User: The target is the 25S rRNA (uridine-N(3))-methyltransferase BMT5-like domain-containing protein from the Heliantheae alliance, and the binder is a nanobody.
Target sequence: MYSHQPGSPQQQPEEEPEEGGKDVIPELYNTSQKILIACLEDFTVACEIASKLGDATNIVVMSPYSCGEMKRLYENARSQMLDLSKLGATIVFDADFHKFHEDSRINHTRYDRIILV
Starting nanobody, the first template: QVQLQESGGGLVQAGDSLRLSCAASGRTFSDYVMGWFRQAPGKEREFVAASLDTDVVADSVKGRFTISRNNAKNTVYLQMNSLKPEDTAVYYCVAQSLSGTLSFRKAGAYNYWGQGTQVTVSS

Predicted starting complex, target first:
Amino acid sequence: MYSHQPGSPQQQPEEEPEEGGKDVIPELYNTSQKILIACLEDFTVACEIASKLGDATNIVVMSPYSCGEMKRLYENARSQMLDLSKLGATIVFDADFHKFHEDSRINHTRYDRIILV
Amino acid sequence: QVQLQESGGGLVQAGDSLRLSCAASGRTFSDYVMGWFRQAPGKEREFVAASLDTDVVADSVKGRFTISRNNAKNTVYLQMNSLKPEDTAVYYCVAQSLSGTLSFRKAGAYNYWGQGTQVTVSS
Repeated sequence: MYSHQPGSPQQQPEEEPEEGGKDVIPELYNTSQKILIACLEDFTVACEIASKLGDATNIVVMSPYSCGEMKRLYENARSQMLDLSKLGATIVFDADFHKFHEDSRINHTRYDRIILV
Repeated sequence: QVQLQESGGGLVQAGDSLRLSCAASGRTFSDYVMGWFRQAPGKEREFVAASLDTDVVADSVKGRFTISRNNAKNTVYLQMNSLKPEDTAVYYCVAQSLSGTLSFRKAGAYNYWGQGTQVTVSS
């Protein structure tokens, strides 16, 4: 008896698009966003964000303390700043959080996100 | 006063290796990020490698270039293997104190720059 062969789907392999800058963390942050993180204490939260993204080249982290003060105040600060830097982040010390818009190390970038932690 | 002096540049053929050295004077650099930038003709300065406790190497040279340092001699090295014509550039030794701004990859974070050494790779 006759059988009708349904048309075999001829699918070319679907090429997954490379979406520059976007990744699997879509509701909070992605690597295409320019992010300013104001850290009132140590860099723990900044490290968590950078680690989850895996690429921090668009992240600027600012601290009100000097590098030396951070290392004296927080046991893990040195390892945190090196981890951030390895992922590509820029860390700005001695930043005035009330006047960061006047700080030439910070104010030349238009940030998509500004986070206070 | 801090001074950085590069050496080891020269003319080589594609596929060759070179080792650049940078001697730092004026103070101990054990707590400084030390590294290398390069500038090819007609291009902007490009990050190559940096080292402090950990090493970072630019993606364009990963697997071919290695940075190392000897803190007792205040010296940083760039081992360049499998050289290509596109590696032709003036190579600058750089150092940054951990004050003000910290960035391994951004030229503006580096307070100290050597005079540069020419590396030319012919095909």
No binder here has been made or tested; the complexes are modelled and the effects on binding are predicted. Numbering runs sequentially along each chain. What does Leu52Lys/Asp53Leu do, in CDR2?

Advisor: This variant is predicted to weaken binding sharply, so the template stays unchanged. In the template, Leu52 packs on the target's Leu82, while Asp53 forms a salt bridge with the target's Arg78 and also touches Leu82. With both substitutions, the model finds no reliable placement for the binder. A likely reason is charge: Leu53 cannot pair with Arg78, and Lys52 adds a positive charge nearby. The pair doesn't show which change costs more.

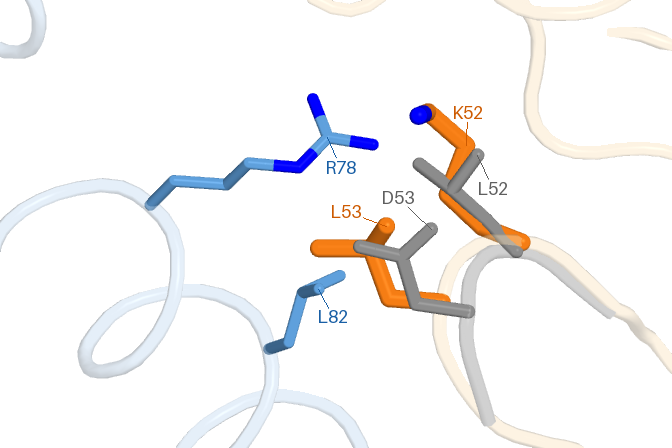
Leu52Lys/Asp53Leu laid onto the earlier design's pose, near target residues Arg78 and Leu82, with the old side chains gray, the new ones orange and the target blue. The close-ups each come from a single predicted structure, whose polar contacts are dashed; only those that persist from model to model count as bonds in the text.

User: On the same template, what about Phe104Ser in CDR3?

Advisor: Binding is again expected to suffer badly, and the substitution is not kept. Phe104 lies against the target's Leu82 and Ser85. Serine is small and polar, so it probably cannot replace that aromatic surface, and the modelled complex loses its dependable pose. Because this is a single change, the loss belongs to position 104 alone.

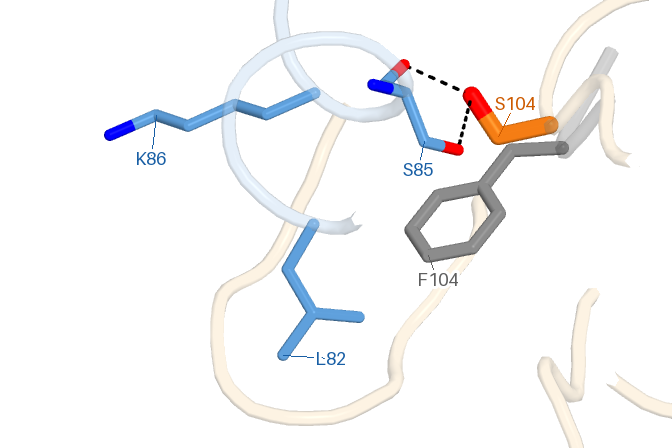
Phe104Ser, with target residues Leu82, Ser85 and Lys86.

User: Back in CDR2, how does Asp53Glu compare?

Advisor: It is predicted to make essentially no difference, and the template is retained. Glu53 keeps both the salt bridge with the target's Arg78 and the packing on Leu82. Glutamate carries the same negative charge on a slightly longer side chain, which fits the unchanged result.

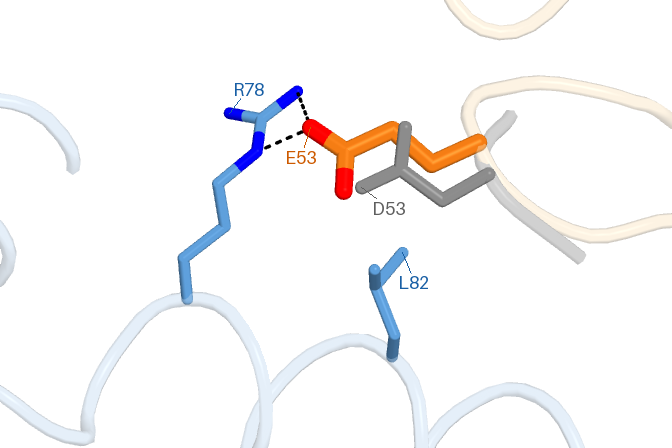
Asp53Glu beside target residues Arg78 and Leu82.

User: Now two CDR3 positions together: Leu102Val/Phe104Val.

Advisor: This variant is expected to be a much weaker binder, so neither substitution is adopted. Leu102 packs on the target's Met81 and Ile91, and its backbone hydrogen-bonds to the backbone of Ile91. Phe104 covers Leu82 and Ser85. Valine is still hydrophobic but smaller than either original residue, so lost contact area may explain why no trustworthy pose emerges. How the damage divides between the two positions is unknown.

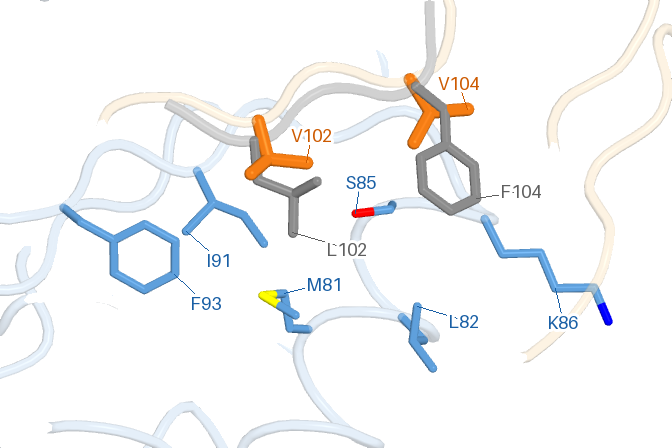
Leu102Val/Phe104Val, with target residues including Met81, Leu82, Ser85 and Ile91.

User: What if Asp53Glu is combined with its neighbor, as Asp53Glu/Thr54Val?

Advisor: The pair is predicted to strengthen binding, and it becomes the new template. Glu53 preserves the salt bridge with Arg78 and the contact with Leu82. Thr54 only grazes the target's Lys86, whereas Val54 packs against it, perhaps because valine offers more nonpolar surface to the lysine's carbon chain. In CDR3, Arg105 also gains packing on the target's Thr57 and Gly88. Since Asp53Glu alone changes nothing, the gain appears to depend on Val54, though Thr54Val is not tested by itself.

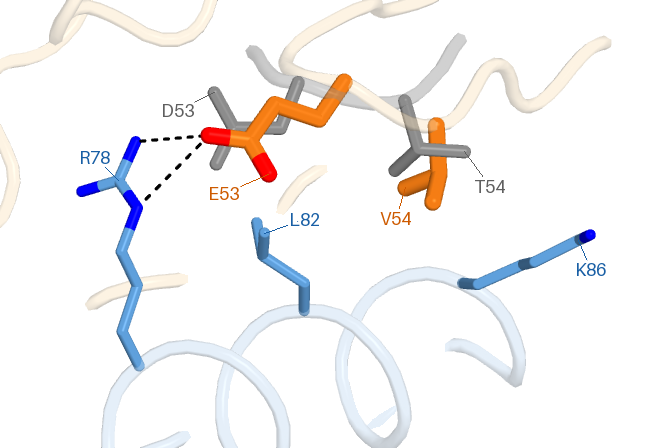
Asp53Glu/Thr54Val, with target residues Arg78, Leu82 and Lys86.

User: With Glu53 and Val54 now in the template, what does Leu52Gln/Leu98Phe do across CDR2 and CDR3?

Advisor: No real change is expected, so the template stands. Gln52 still packs on the target's Leu82. Leu98 makes only slight contact with Cys67 and Arg78, while Phe98 packs on both and on Leu82 as well. Against that, Asp31 in CDR1 loses its salt bridge with Arg78. The broader aromatic contact may offset the lost charge pairing, but the two substitutions are not separated.

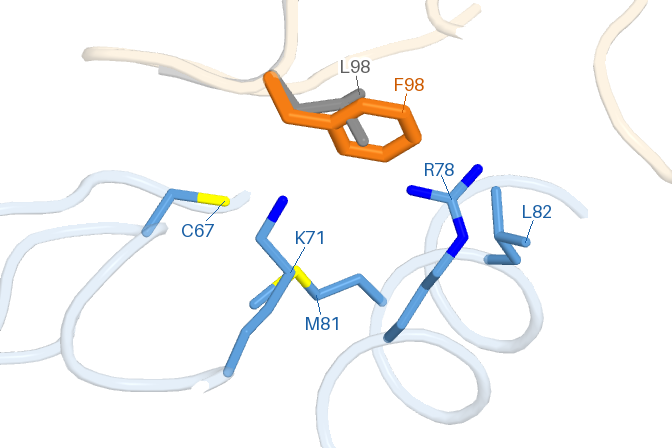
Leu98Phe from the paired variant, with target residues including Cys67, Arg78 and Leu82.

User: And Phe104Leu/Lys106Leu, both in CDR3?

Advisor: The prediction is a large loss of binding, and the template is kept. Leu104 retains the contact with the target's Ser85, but Leu106 only brushes Thr90, where Lys106 had packed and formed a hydrogen bond. Leucine's side chain cannot make that bond, a plausible part of the loss. Elsewhere, Asp31 loses its salt bridge with Arg78, and Arg105 gives up Thr57 and Gly88 while gaining a hydrogen bond to the backbone of Lys86. The pair cannot assign the blame.

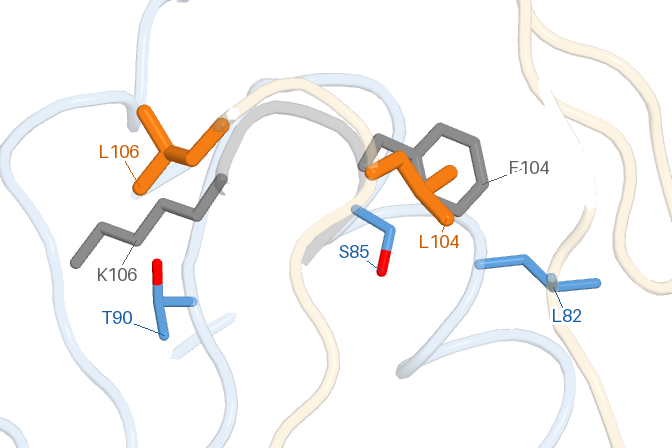
Phe104Leu/Lys106Leu, with target residues Leu82, Ser85 and Thr90.

User: Next, Leu52Val/Phe104Asn, spanning CDR2 and CDR3.

Advisor: This one is expected to hurt binding severely; the template does not change. Leu52 packs on the target's Leu82 and Phe104 on Ser85, but the variant has no dependable modelled pose. Replacing a large aromatic ring with polar asparagine probably matters, in line with the result for Phe104Ser. The contribution of Val52 remains unclear.

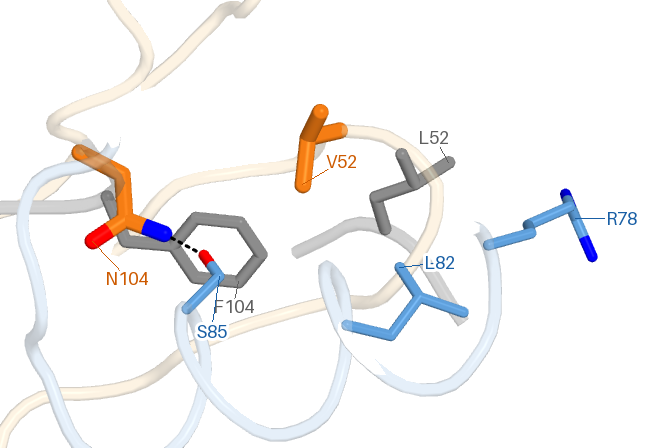
Leu52Val/Phe104Asn, with target residues Arg78, Leu82 and Ser85.

User: How about Leu102Glu/Ser103Arg in CDR3?

Advisor: Binding is predicted to fall steeply, so the template keeps Leu102 and Ser103. Leu102 sits against the target's Met81 and Ile91, and Ser103 against Thr90. Glutamate puts a charge where the template has a nonpolar side chain, and arginine is far bulkier than serine; either could disturb this contact. The model offers no convincing placement, and the two effects cannot be told apart.

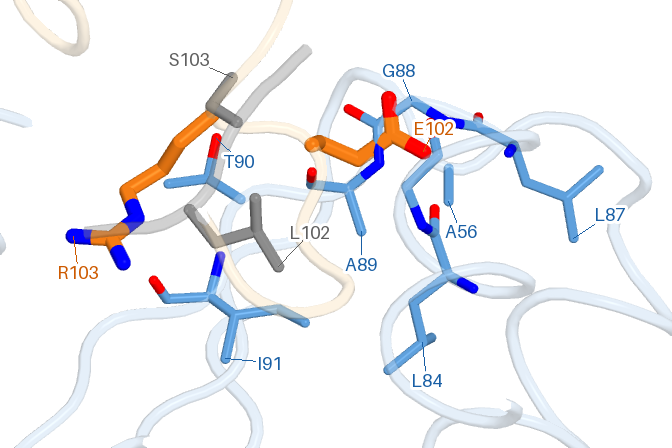
Leu102Glu/Ser103Arg laid onto the earlier design's pose, with target residues including Ser85, Leu87, Thr90 and Ile91.

User: Ala109Phe is also in CDR3. What happens there?

Advisor: It is expected to be a much weaker binder, and the template is left as it is. Ala109 has no steady contact with the target, so lost contacts at this position cannot explain the result. Phenylalanine is much larger than alanine, and its bulk may disturb CDR3 itself. That is only an inference, since the variant has no reliable pose to inspect.

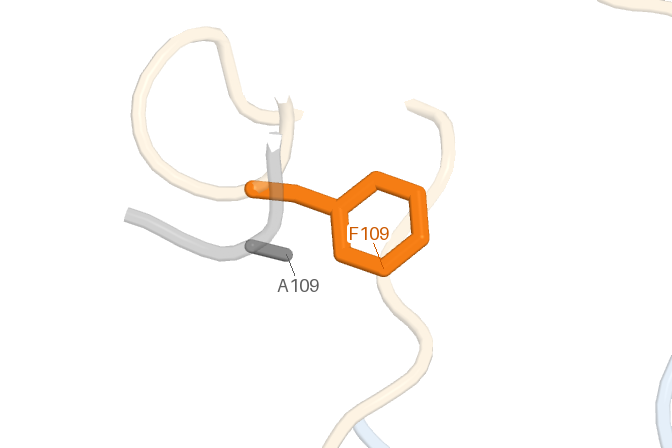
Ala109Phe; no target residue is close enough to be drawn.

User: In CDR2, what is the effect of Val56Ala?

Advisor: The substitution is predicted to strengthen binding, and the template now carries Ala56 with Glu53 and Val54. Locally it looks like a loss: Val56 packs on the target's Lys86, and Ala56 hardly reaches it. Yet Val54 adds packing on Leu82, the backbone of Asp55 hydrogen-bonds to Lys86, and Phe104 regains contact with Leu82. The smaller side chain may let neighboring residues settle closer to the target.

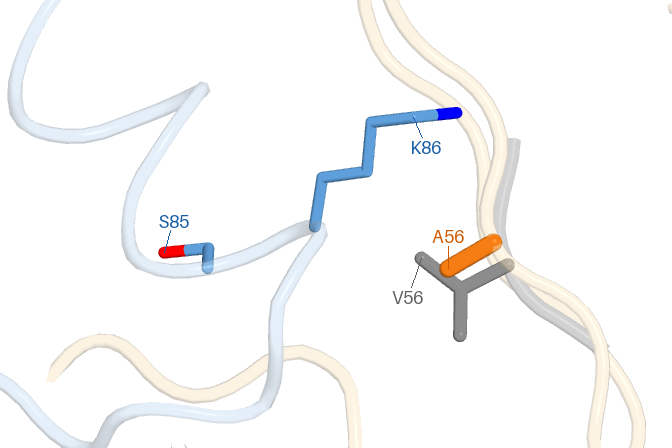
Val56Ala, with target residues Ser85 and Lys86.

User: On this updated template, what does Phe29Ile/Ala109Phe do, in CDR1 and CDR3?

Advisor: It is predicted to weaken binding greatly, so the template remains. Neither original residue steadily touches the target. Phe109 now packs on the target's Thr90, Leu102 gains contact with Ser85, and Ser103 gains a hydrogen bond to Thr90. However, Asp31 loses its salt bridge with Arg78, and Phe104 loses Leu82. The new contacts apparently don't compensate, and the pair leaves each substitution's share open.

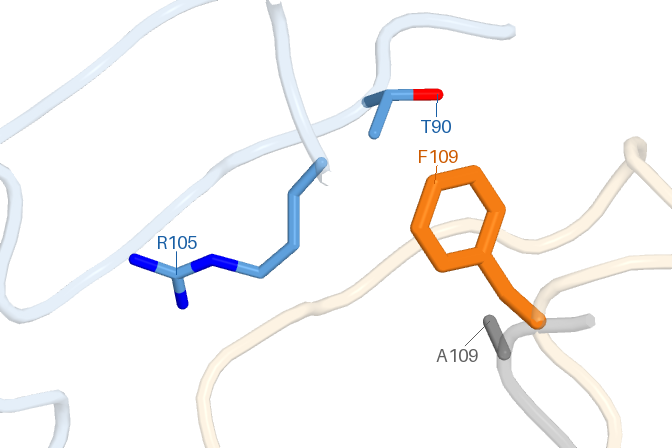
Ala109Phe from the paired variant, with target residues Thr90 and Arg105.

User: Then Leu52Thr/Phe104Leu, in CDR2 and CDR3?

Advisor: This variant is expected to bind far less well and is not carried forward. In the current template Leu52 only skims Arg78 and Leu82, and Thr52 has no steady contact. The change at 104 is more visible: Phe104 packs on the target's Leu82, Ser85 and Lys86, while Leu104 keeps only Ser85. Leucine's smaller, non-aromatic side chain may cover too little. Also gone are Asp31's salt bridge with Arg78, the backbone hydrogen bond from Asp55 to Lys86 and Arg105's packing on Thr57, although Ser103 gains a hydrogen bond to Thr90.

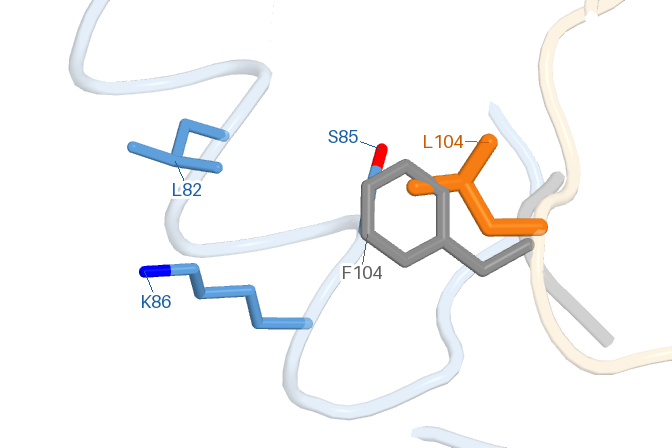
Phe104Leu from the paired variant, with target residues Leu82, Ser85 and Lys86.

User: What about two CDR3 serines, Ser99Gln/Ser103His?

Advisor: A large drop in binding is predicted, and both serines stay in the template. Ser99 makes faint contact with the target's Cys67 and Phe93, while Ser103 packs on Thr90. Glutamine and histidine are both bulkier than serine, so crowding is a possible cause. With no solid pose and no single variants, that explanation is tentative.

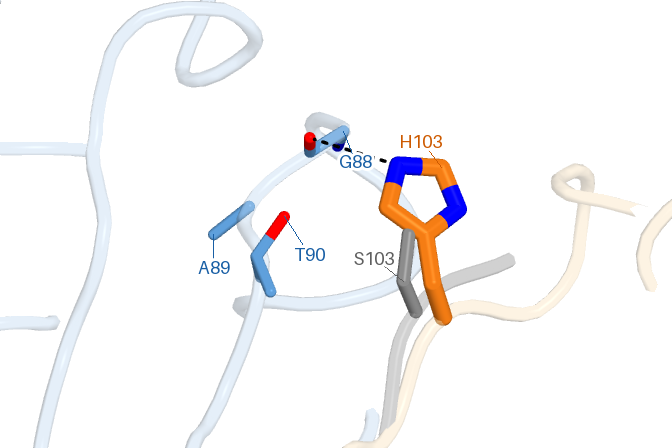
Ser103His from the paired variant, with target residues Gly88, Ala89 and Thr90.

User: How does Asp31Thr/Ala109Phe fare, in CDR1 and CDR3?

Advisor: It is expected to hurt binding badly, leaving the template in place. Asp31 forms a salt bridge with the target's Arg78; uncharged Thr31 cannot, and it makes no steady contact. Phe109 finds none either. Val54 loses Lys86, Asp55 loses its backbone hydrogen bond to Lys86, and Phe104 loses Leu82, against one new hydrogen bond from Ser103 to Thr90. Ala109Phe alone is already very damaging on the earlier template, so the cost of Asp31Thr is uncertain.

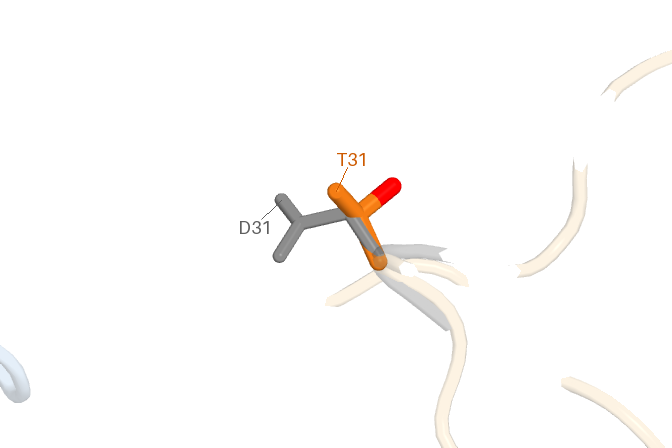
Asp31Thr from the paired variant, with the old binder laid onto the new pose; no target residue is close enough to be drawn.

User: And Phe29Ile by itself, in CDR1?

Advisor: Binding is predicted to weaken, though less drastically than with Phe29Ile/Ala109Phe, and Phe29 is retained. Neither Phe29 nor Ile29 steadily contacts the target. The visible changes lie elsewhere: Asp31 loses its salt bridge with Arg78 and Phe104 loses Leu82, while Ser103 gains a hydrogen bond to Thr90. Phe29's aromatic bulk may help support the binding loops indirectly.

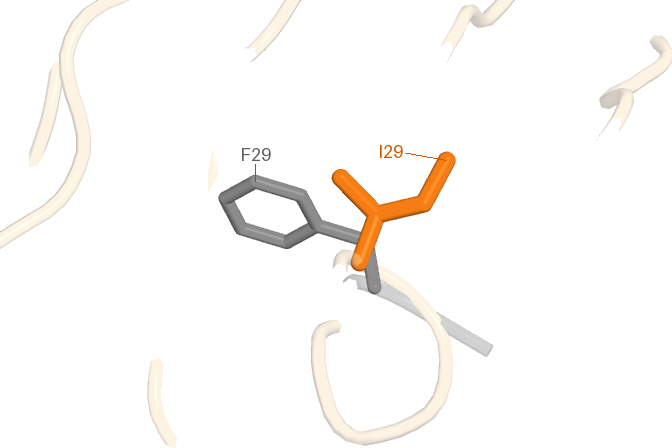
Phe29Ile; no target residue is close enough to be drawn.

User: What of Ala109Phe/Asn111Asp in CDR3?

Advisor: It is expected to be a weaker binder, so the template is not replaced. Phe109 packs on the target's Thr90 and Arg105, while Asp111, like Asn111, has no steady contact. Ser103 gains a hydrogen bond to Thr90, but Asp31 again loses Arg78 and Phe104 loses Leu82. Extra contact from Phe109 evidently doesn't secure a better prediction. Any effect of Asn111Asp is unresolved.

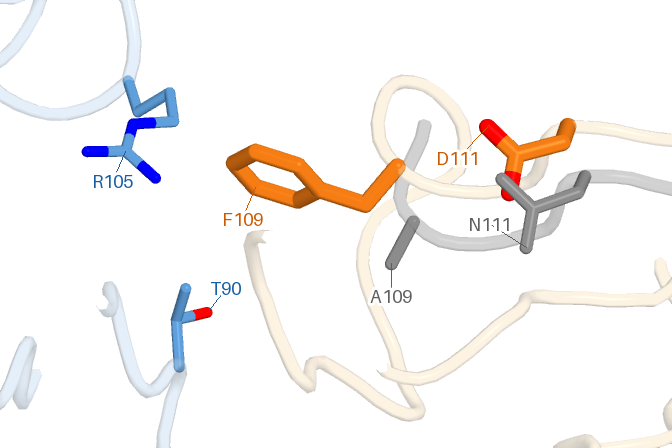
Ala109Phe/Asn111Asp, with target residues Thr90 and Arg105.

User: Which design comes out best overall, and what does this target want from a binder?

Advisor: The best is the template with Asp53Glu/Thr54Val/Val56Ala, expected to be a far stronger binder than the starting nanobody.
Best design: QVQLQESGGGLVQAGDSLRLSCAASGRTFSDYVMGWFRQAPGKEREFVAASLEVDAVADSVKGRFTISRNNAKNTVYLQMNSLKPEDTAVYYCVAQSLSGTLSFRKAGAYNYWGQGTQVTVSS

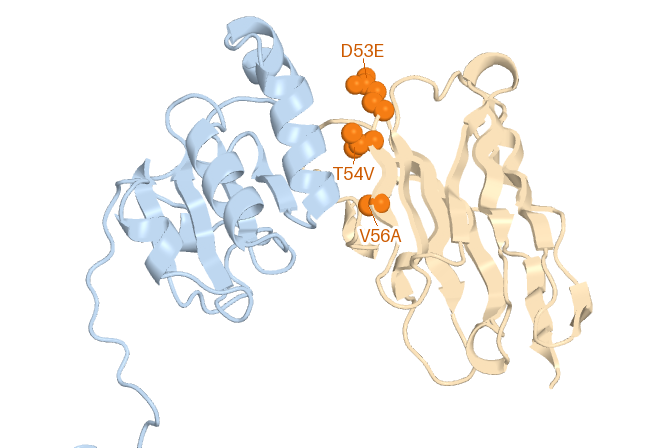
The whole complex, with the target pale blue, the binder pale orange and the side chains that differ from the start shown as orange spheres.

The predictions favor a negative charge at position 53 to pair with the target's Arg78, with Asp and Glu about equal there. Asp31 can pair with the same arginine, but the contact is lost in one variant that holds level, so it may not be essential in every context. Next to these charges, Val54 offers nonpolar packing for Leu82 and Lys86, and a small Ala56 suits the loop better than valine.

In CDR3, the clearest need is a large aromatic side chain at 104, facing Leu82, Ser85 and Lys86. Serine alone is very damaging there, and every pair containing valine, leucine or asparagine at 104 also does badly. Leu102 supplies nonpolar contact with Met81 and Ile91, while Ser103 and Lys106 meet Thr90. Keeping these three is sensible, but they are changed only in pairs, so their individual importance is less certain.

Avoid phenylalanine at 109, which is harmful alone and accompanies a loss in every pair tried, even when it gains contacts. Keep Phe29 too, despite its lack of direct contact. Position 52 looks more permissive, since glutamine is tolerated alongside Phe98, but its other substitutions all come in failing pairs and settle little.